# An Antibody Fv on the Helical Face of ZapA

A histidine sits beside a tyrosine on a helix of the cell division protein ZapA, and together they offer a binder something rare on this surface: aromatic rings amid charge. Acidic and basic side chains surround the pair, and a leucine, a threonine and asparagines lie on a neighboring stretch of helix. ZapA is known for associating with the division protein FtsZ. The binder is an antibody Fv, a paired heavy and light variable domain.

Target, ZapA: MGEDRNKVNVRIFGEEYTLKGRANPEYIKEIAHYVDAIMQEIKERNPKLASTQVAVLAAVNIADLYFTSRWNEKGWAAREKGDDKPEGGEE

Starting Fv, heavy chain then light chain: VH: EVQLVESGGGLVQPGGSLRLSCAASGFTFNAYAMNWVRQAPGKGLEWVGFIRTLLGETTTEYSTSVKGRFTISRDNSKNTLYLQMNSLRAEDTAVYYCARGTYPSYLQFWGQGTLVTVSS VL: DIQMTQSPSSLSASVGDRVTITCRASSSVRYLHWYQQKPGKAPKLLIYDASTLRSGVPSRFSGSGSGTDYTLTISSLQPEDFATYYCQQYSSGTITFGQGTKLEIK

Predicted structure:
């Protein structure tokens, strides 16, 4: 009964990688395709970027989507706290 | 447990307007491109358009058959995708599917569809 | 717009047969995907990025191709494979479906 880890070979932006982790191999392939798709879109919009610059911008894009999604999930709680108006306002 | 539920379909006269909604759950909504795909009765699939965000910029793309008449929008705080359809024509009659795209590439999850009938 | 042409438009085959469906693009595409649709149901993704099987798709399904020419193969046809099959491309902000291939089992 060994470790429950998977090795998955993927291709991202023309390069091959072996990714290892506990996640389902199909999930690993899906996120690799997601990263590849973002990198391709960035390159198409900015054809002069080097591959490392494309990768950094993809990481920035993913980080932005992550933090924006966490803000949306918590935004109603923050708004309700900030909605501390005096009584007698409009209803 | 990804779910996509379309609503707002119905009967409308030519030249009319209709707004479809797609309620999404079970995934990080703003991380994916969201698509509308339609299928006329007895016909094949036709992509309508998508909305996605890249580097803080939200863009939409449309098929030529609907460009200028349809508008796709999303409300990430409500996990809801919209399709505003204006200047409807008989050839717009179809089942309209909401579909989640993998940053727009393939369409992994689909709703059940909502029927729009454009008829006098 | 890139046009996707599937061949054949329809075919009949027997259980156990090897079936091949082709998809040709009018110009090179970045990504190509395959879908199965049964009557009254939404389409279902089978294969993405030409050859990668989605989880839960039987291994009798396979995909290949690049550029403009792509192939879906069912190595040993089963009764549940009766459906319409669509290819779909993505390139530079547009999505296009093939016209569909109706597969009938005899």
């Amino acid at each position: 009964m060994g470790e429950d880890r998977n090795k998955v070979n993927v291709r991202i932006f023309g390069e091959e990688y072996t990714l290892k982790g506990r996640a389902n191999p199909e999930y690993i392939k899906e996120i690799a395709h997601y990263v590849d798709a973002i990198m391709q879109e960035i390159k198409e919009r900015n054809p002069k970027l080097a591959s490392t610059q494309v990768a950094v911008l993809a990481a920035v894009n993913i980080a932005d989507l992550y933090f924006t999604s966490r803000w949306n999930e918590k935004g109603w709680a923050a708004r309700e706290k900030g909605d501390d108006k005096p009584e007698g306002g409009e209803e | 447990e990804v779910q996509l539920v379309e609503s707002g379909g119905g009967l409308v006269q030519p030249g009319g307007s209709l707004r479809l909604s797609c309620a999404a759950s079970g995934f990080t909504f703003n991380a994916y491109a969201m698509n509308w795909v339609r299928q006329a009765p007895g016909k094949g699939l036709e992509w309508v358009g998508f909305i996605r965000t890249l580097l803080g910029e939200t863009t939409t793309e449309y098929s030529t058959s609907v460009k200028g008449r349809f508008t796709i929008s999303r409300d990430n705080s409500k996990n809801t995708l919209y399709l505003q359809m204006n200047s409807l024509r008989a050839e717009d009659t179809a089942v309209y599917y909401c579909a989640r795209g993998t940053y727009p590439s393939y369409l992994q999850f689909w709703g059940q569809g909502t029927l729009v009938t454009v008829s006098s | 717009d890139i046009q996707m042409t599937q061949s054949p438009s329809s075919l009949s085959a027997s259980v156990g047969d090897r079936v091949t469906i082709t998809c040709r693009a009018s110009s090179s595409v970045r990504y190509l995907h395959w879908y199965q649709q049964k009557p009254g149901k939404a389409p279902k993704l089978l294969i993405y990025d030409a050859s990668t099987l989605r989880s839960g798709v039987p291994s009798r399904f396979s995909g290949s191709g690049s550029g403009t020419d792509y192939t879906l193969t069912i190595s040993s046809l089963q009764p549940e494979d009766f459906a319409t099959y669509y290819c779909q491309q993505y390139s530079s902000g547009t999505i296009t479906f093939g016209q569909g291939t109706k597969l009938e089992i005899k």

Every structure and every verdict here is computed; none comes from a laboratory measurement. Residues are numbered sequentially along each chain. The aromatic pair is H33 and Y34 of the target. In the starting model, the heavy chain's third loop (CDR-H3) covers both, its second loop (CDR-H2) reaches E41, I42, R45 and N61, and the light chain borders the acidic residues D36, E41 and E44. Each candidate is compared with the parent sequence, meaning the best design so far.

## 1. Light-chain S55I and Y90R

Light-chain S55, in CDR-L2, rests against target E26. Light-chain Y90, in CDR-L3, packs against E41 and hydrogen-bonds to it. The candidate changes both, S55I and Y90R, and is inferior by the score, so the parent sequence stands. I55 still touches E26, and R90 forms salt bridges with E41 and E44. However, light-chain R30 loses its own salt bridge with E44. Probably the new arginine competes for a charge that was already paired.

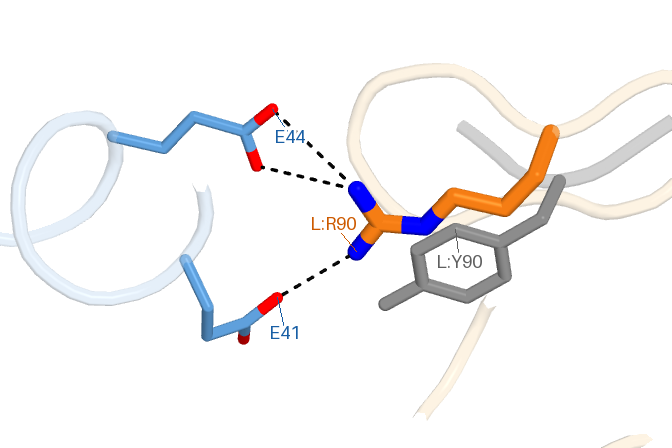
Light-chain Y90R is shown near target E41 and E44, with the old side chain gray, the new one orange and the target's residues blue. These views use one predicted model apiece and draw its polar contacts as dashes; the description keeps to bonds found in a majority of the models.

## 2. Heavy-chain N30G and light-chain Y90S

Heavy-chain N30, in CDR-H1, lightly grazes target L65, T68 and S69, while light-chain Y90 makes its contacts with E41. The substitutions N30G and Y90S remove both side chains almost entirely. By the score the candidate is level with its parent, which is kept. G30 only brushes L65, S90 has no lasting contact, and light-chain D49 gains a salt bridge with target R11. That new charge pair may offset what the small residues give up.

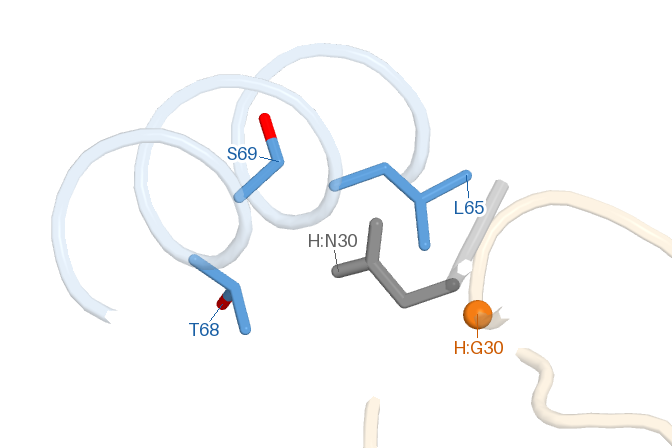
Heavy-chain N30G is shown near target L65, T68 and S69.

## 3. Light-chain R30S

Light-chain R30, in CDR-L1, lies along target Q40 and forms a salt bridge with E44. R30S is the only substitution here. The candidate is inferior by the score and is set aside. S30 makes no steady contact, the modelled pose moves, and light-chain Y48 comes away from H33. Serine is short and uncharged, so the likely cost is the lost charge pairing with E44.

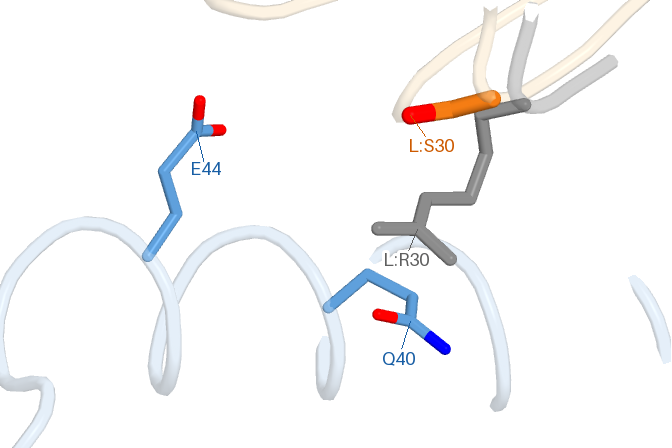
Light-chain R30S is shown near target Q40 and E44.

## 4. Heavy-chain L54I and Y103A

Heavy-chain L54, in CDR-H2, packs against target E41, I42 and R45. Heavy-chain Y103, in CDR-H3, covers Y34 and I38. With L54I and Y103A together, the candidate is inferior by the score, and the parent sequence is retained. I54 keeps only E41 and A103 only Y34. The pose shifts, and heavy-chain A31 and Y32 both lose Y34. Alanine's small size probably leaves the surface around Y34 poorly covered, though the pair does not show which substitution costs more.

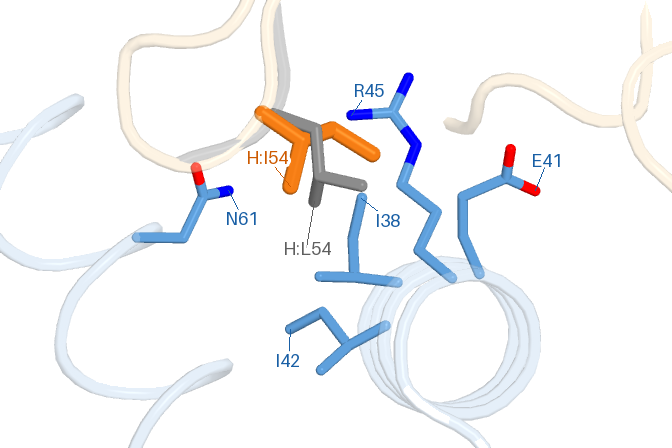
Heavy-chain L54I is shown near target I38, E41, I42, R45 and N61.

## 5. Heavy-chain N30I and A31P

Both positions are in CDR-H1. Heavy-chain N30 lightly grazes target L65, T68 and S69, and the backbone of A31 hydrogen-bonds to Y34. The candidate carries N30I and A31P. It is superior by the score, and both substitutions enter the parent sequence. I30 now packs against T68 and N72, and P31 keeps the backbone bond. Nearby, heavy-chain T53 reaches L65 and the backbone of N76 bonds to N72, while Y32 loses Y34. Isoleucine's larger hydrophobic surface is a plausible source of gain, but the two changes are not separated.

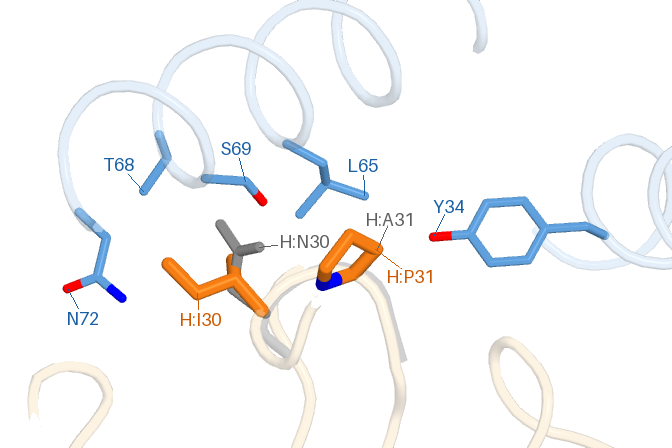
Heavy-chain N30I and A31P are shown near target Y34, L65, T68, S69 and N72.

## 6. Heavy-chain I30E

Heavy-chain I30 packs against target T68 and N72. A single substitution, I30E, puts a negative charge there. The candidate is far inferior by the score, and I30 stays. The contacts alone would not predict so large a drop: E30 still touches T68 and hydrogen-bonds to N72, and heavy-chain Y103 gains a bond to E41. The likely cost is replacing a hydrophobic side chain with a charged one that finds no opposite charge.

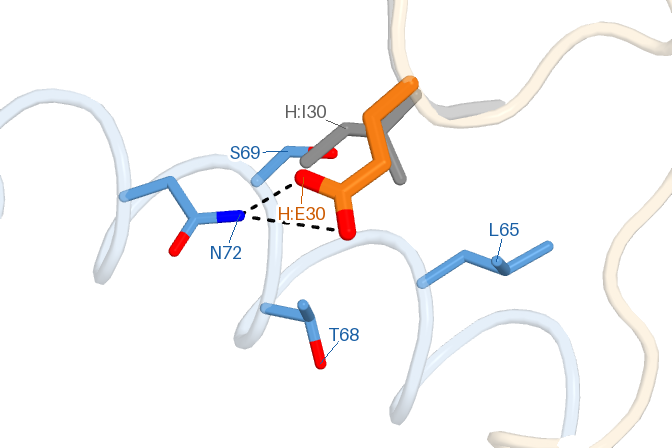
Heavy-chain I30E is shown near target L65, T68, S69 and N72.

## 7. Heavy-chain L55H and S105M

Heavy-chain L55, in CDR-H2, packs against target N61 and bonds to it through its backbone. Heavy-chain S105, in CDR-H3, packs against H33 and hydrogen-bonds to it. The candidate combines L55H with S105M and is inferior by the score; neither change is kept. H55 holds the backbone bond and touches I42, but M105 finds no steady partner. Heavy-chain P31 loses its bond to Y34, and Y106 loses H33. Methionine cannot replace serine's hydrogen bond, which may be part of the cost.

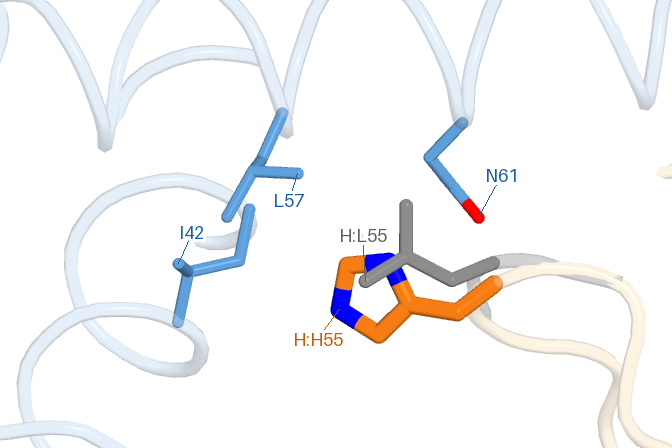
Heavy-chain L55H is shown near target I42, L57 and N61.

## 8. Light-chain S55Y and S92G

Light-chain S55 hydrogen-bonds to target E26 through both backbone and side chain, and light-chain S92, in CDR-L3, bonds to E44. The substitutions are S55Y and S92G. The candidate is neither superior nor inferior by the score, and the parent sequence continues unchanged. Y55 packs against E26 and keeps the backbone bond, whereas G92 only grazes E44. The retained backbone bond may explain why so little changes.

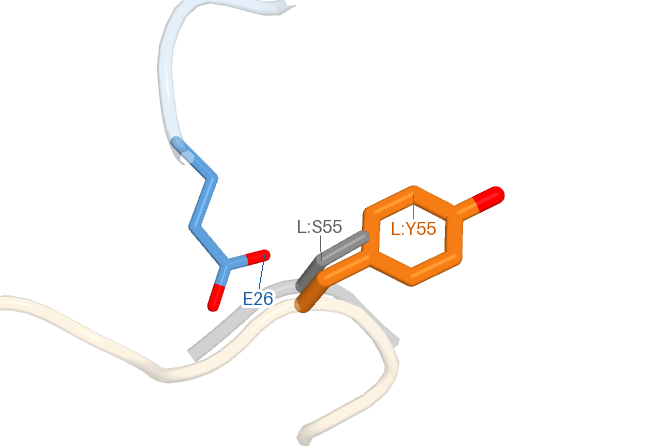
Light-chain S55Y is shown near target E26.

## 9. Heavy-chain T28H and light-chain Y48K

Heavy-chain T28, in CDR-H1, sits lightly by target S69 and E73. Light-chain Y48, a framework residue, lies loosely by E26, K29 and E30. T28H and Y48K are made together, and the candidate is far inferior by the score, so both are dropped. Yet H28 packs against E73 and hydrogen-bonds to it, K48 forms a salt bridge with E26, and heavy-chain T102 bonds to E30. These contacts do not explain the result.

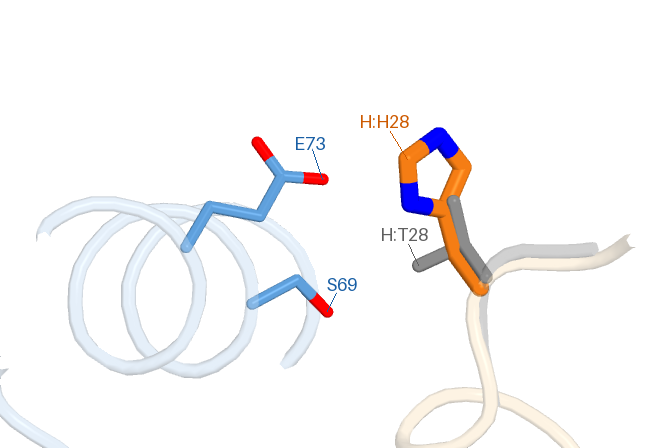
Heavy-chain T28H is shown near target S69 and E73.

## 10. Heavy-chain T53I and Y106P

Heavy-chain T53, in CDR-H2, packs against target L65, and heavy-chain Y106, in CDR-H3, packs against H33. The candidate introduces T53I and Y106P. It is superior by the score, and both are carried forward. I53 and P106 keep the same partners. Heavy-chain R52 now packs against E41 and is no longer crowded by the like charge of R45, while S105 trades its side-chain bond to H33 for a backbone one. Isoleucine is a more hydrophobic match for L65, a likely but unisolated benefit.

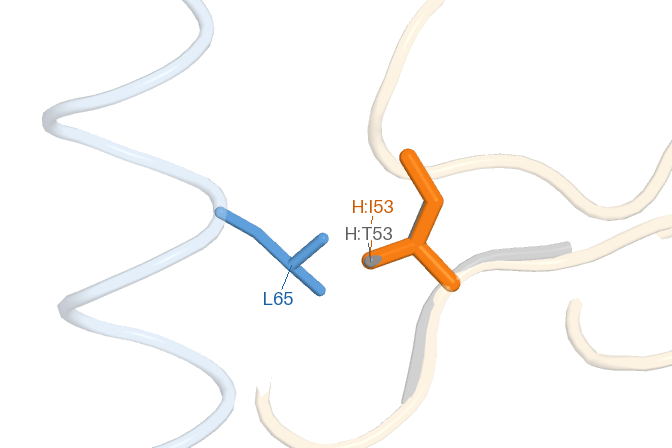
Heavy-chain T53I is shown near target L65.

## 11. Heavy-chain T102N

Heavy-chain T102, in CDR-H3, packs against target H33 and Y34. T102N is made alone. The candidate is superior by the score, and N102 joins the parent sequence. It keeps both aromatic neighbors and adds a side-chain hydrogen bond to the backbone of E30. Light-chain Y48 also gains K29, while S92 loses its packing on E44. Asparagine's polar amide, which supplies the added bond, is the likely reason.

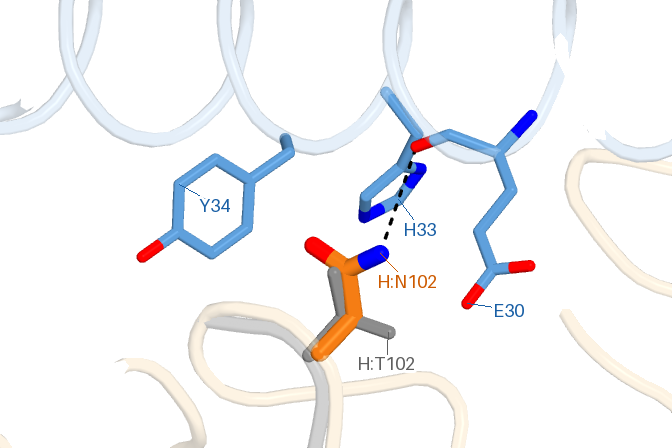
Heavy-chain T102N is shown near target E30, H33 and Y34.

## 12. Heavy-chain R52K and light-chain Y31K

Heavy-chain R52, in CDR-H2, packs against target E41 and forms a salt bridge with it. Light-chain Y31, in CDR-L1, packs against H33, D36 and A37 and hydrogen-bonds to D36. With R52K and Y31K, the candidate is inferior by the score and goes no further. K52 keeps the salt bridge but not the packing; K31 gains one with D36 but loses A37. Light-chain Y48 and T52 also leave K29. The loss of Y31's aromatic ring probably outweighs the added charge.

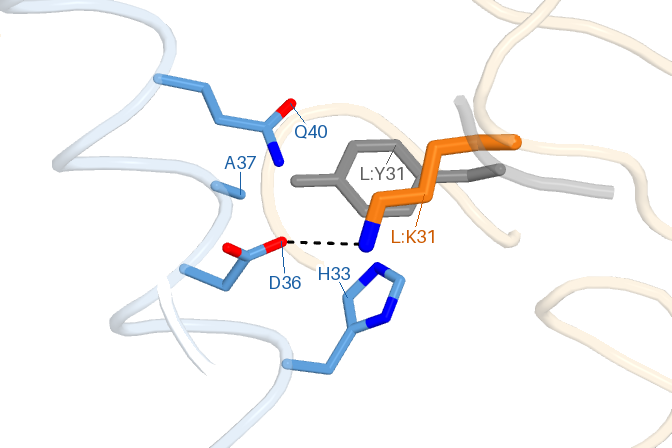
Light-chain Y31K is shown near target H33, D36, A37 and Q40.

## 13. Heavy-chain R52Y and I53Y

Heavy-chain R52 pairs with target E41, and its neighbor I53 packs against L65. Both become tyrosine, R52Y and I53Y. The candidate matches its parent by the score, and the parent sequence is kept. Y52 packs against E41 and hydrogen-bonds to it, but Y53 only skims N61 and L65. Heavy-chain L54 gains E41 and I42, and T59 bonds to R45. Tyrosine's ability to hydrogen-bond may compensate for the missing salt bridge.

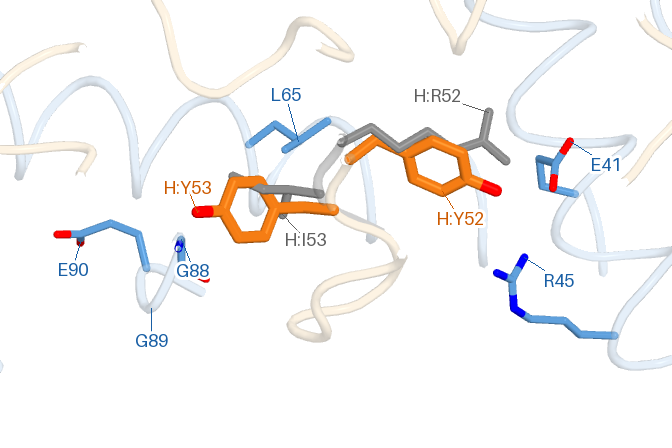
Heavy-chain R52Y and I53Y are shown near target residues including E41, R45 and L65.

## 14. Heavy-chain I30T and P106A

Heavy-chain I30 packs against target T68 and N72, and P106 against H33. The candidate carries I30T and P106A. It is far inferior by the score, and the parent sequence remains. T30 hydrogen-bonds to N72 and touches S69, while A106 only grazes H33. Heavy-chain S105 picks up H33, but N76 loses its bond to N72 and N102 its packing on Y34. Both new side chains are smaller, so lost hydrophobic surface is the probable cause.

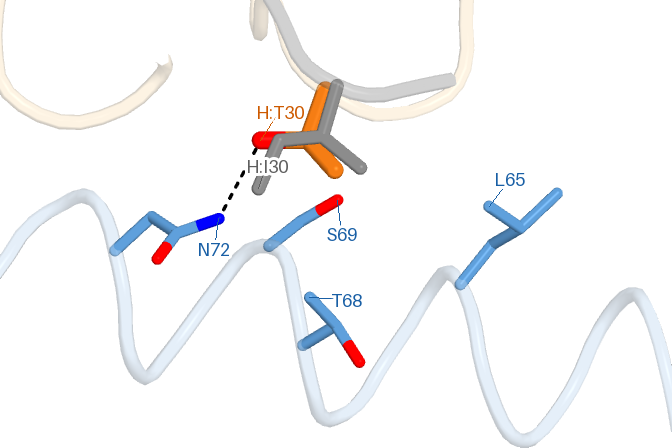
Heavy-chain I30T is shown near target L65, T68, S69 and N72.

## 15. Heavy-chain I30N and N102I

Heavy-chain I30 again starts packed on target T68 and N72. N102 packs against H33 and Y34 and bonds to the backbone of E30. I30N and N102I place a polar residue at the first position and a hydrophobic one at the second. The candidate is inferior by the score and is not adopted. N30 bonds to N72 without packing; I102 packs against E30, H33 and Y34 but cannot make the hydrogen bond. Each position probably loses the chemistry that suited it, in shares that remain unknown.

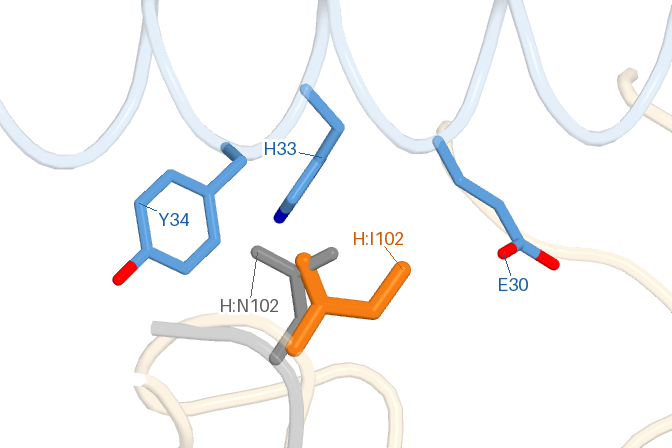
Heavy-chain N102I is shown near target E30, H33 and Y34.

## 16. Heavy-chain L55Y

Heavy-chain L55 packs against target N61 and bonds to it through its backbone. L55Y is the sole substitution. The candidate is on a par with its parent by the score, so L55 stays. Y55 preserves both contacts. Heavy-chain L54 gains I38 and I42, while light-chain Y90 loses its bond to E41. The unchanged contacts with N61 probably account for the small effect.

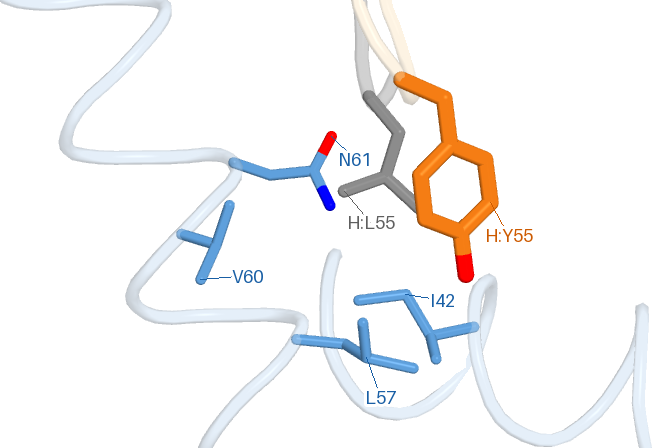
Heavy-chain L55Y is shown near target I42, L57, V60 and N61.

## The final design

The best design carries heavy-chain N30I, A31P, T53I, T102N and Y106P, with the light chain unchanged. It is far superior to the starting Fv by the score, and its interface is predicted with confidence.

Final Fv, heavy chain then light chain: VH: EVQLVESGGGLVQPGGSLRLSCAASGFTFIPYAMNWVRQAPGKGLEWVGFIRILLGETTTEYSTSVKGRFTISRDNSKNTLYLQMNSLRAEDTAVYYCARGNYPSPLQFWGQGTLVTVSS VL: DIQMTQSPSSLSASVGDRVTITCRASSSVRYLHWYQQKPGKAPKLLIYDASTLRSGVPSRFSGSGSGTDYTLTISSLQPEDFATYYCQQYSSGTITFGQGTKLEIK

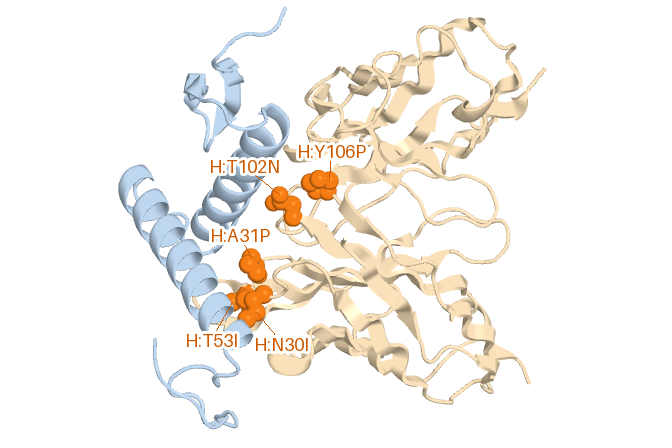
The whole final complex is shown with the target pale blue, the binder pale orange, and the side chains that differ from the start as orange spheres.

## What this target wants from a binder

The predictions favor a hydrophobic side chain at heavy-chain 30, against target T68 and N72. Once isoleucine is there, glutamate alone is far inferior, and threonine and asparagine also fall short, though each of those came with a second change. Isoleucine at heavy-chain 53 suits L65, with the reservation that it arrived alongside Y106P and that a tyrosine pair at 52 and 53 scores level.

Around H33 and Y34, the predictions favor close packing plus a well-placed polar group. Asparagine at heavy-chain 102 has the clearest support, having been tested alone. Y103 probably needs its bulk, and proline at 106 is favored only as part of a pair.

Toward the acidic residues, light-chain R30 is worth keeping for E44, since its loss alone is inferior. Light-chain Y31 appears better as an aromatic residue than as lysine, but that test also altered R52. At heavy-chain 52, both arginine and tyrosine can engage E41. Heavy-chain 55 tolerates leucine or tyrosine while its backbone holds N61.

What to avoid is charge at heavy-chain 30, shrinking the side chains that cover the hydrophobic and aromatic patches, and adding positive charge merely because acids are near. Candidates with new salt bridges at light-chain 31, 48 and 90 were all inferior, each alongside another change. A new contact, the predictions suggest, is worth only what it leaves intact elsewhere.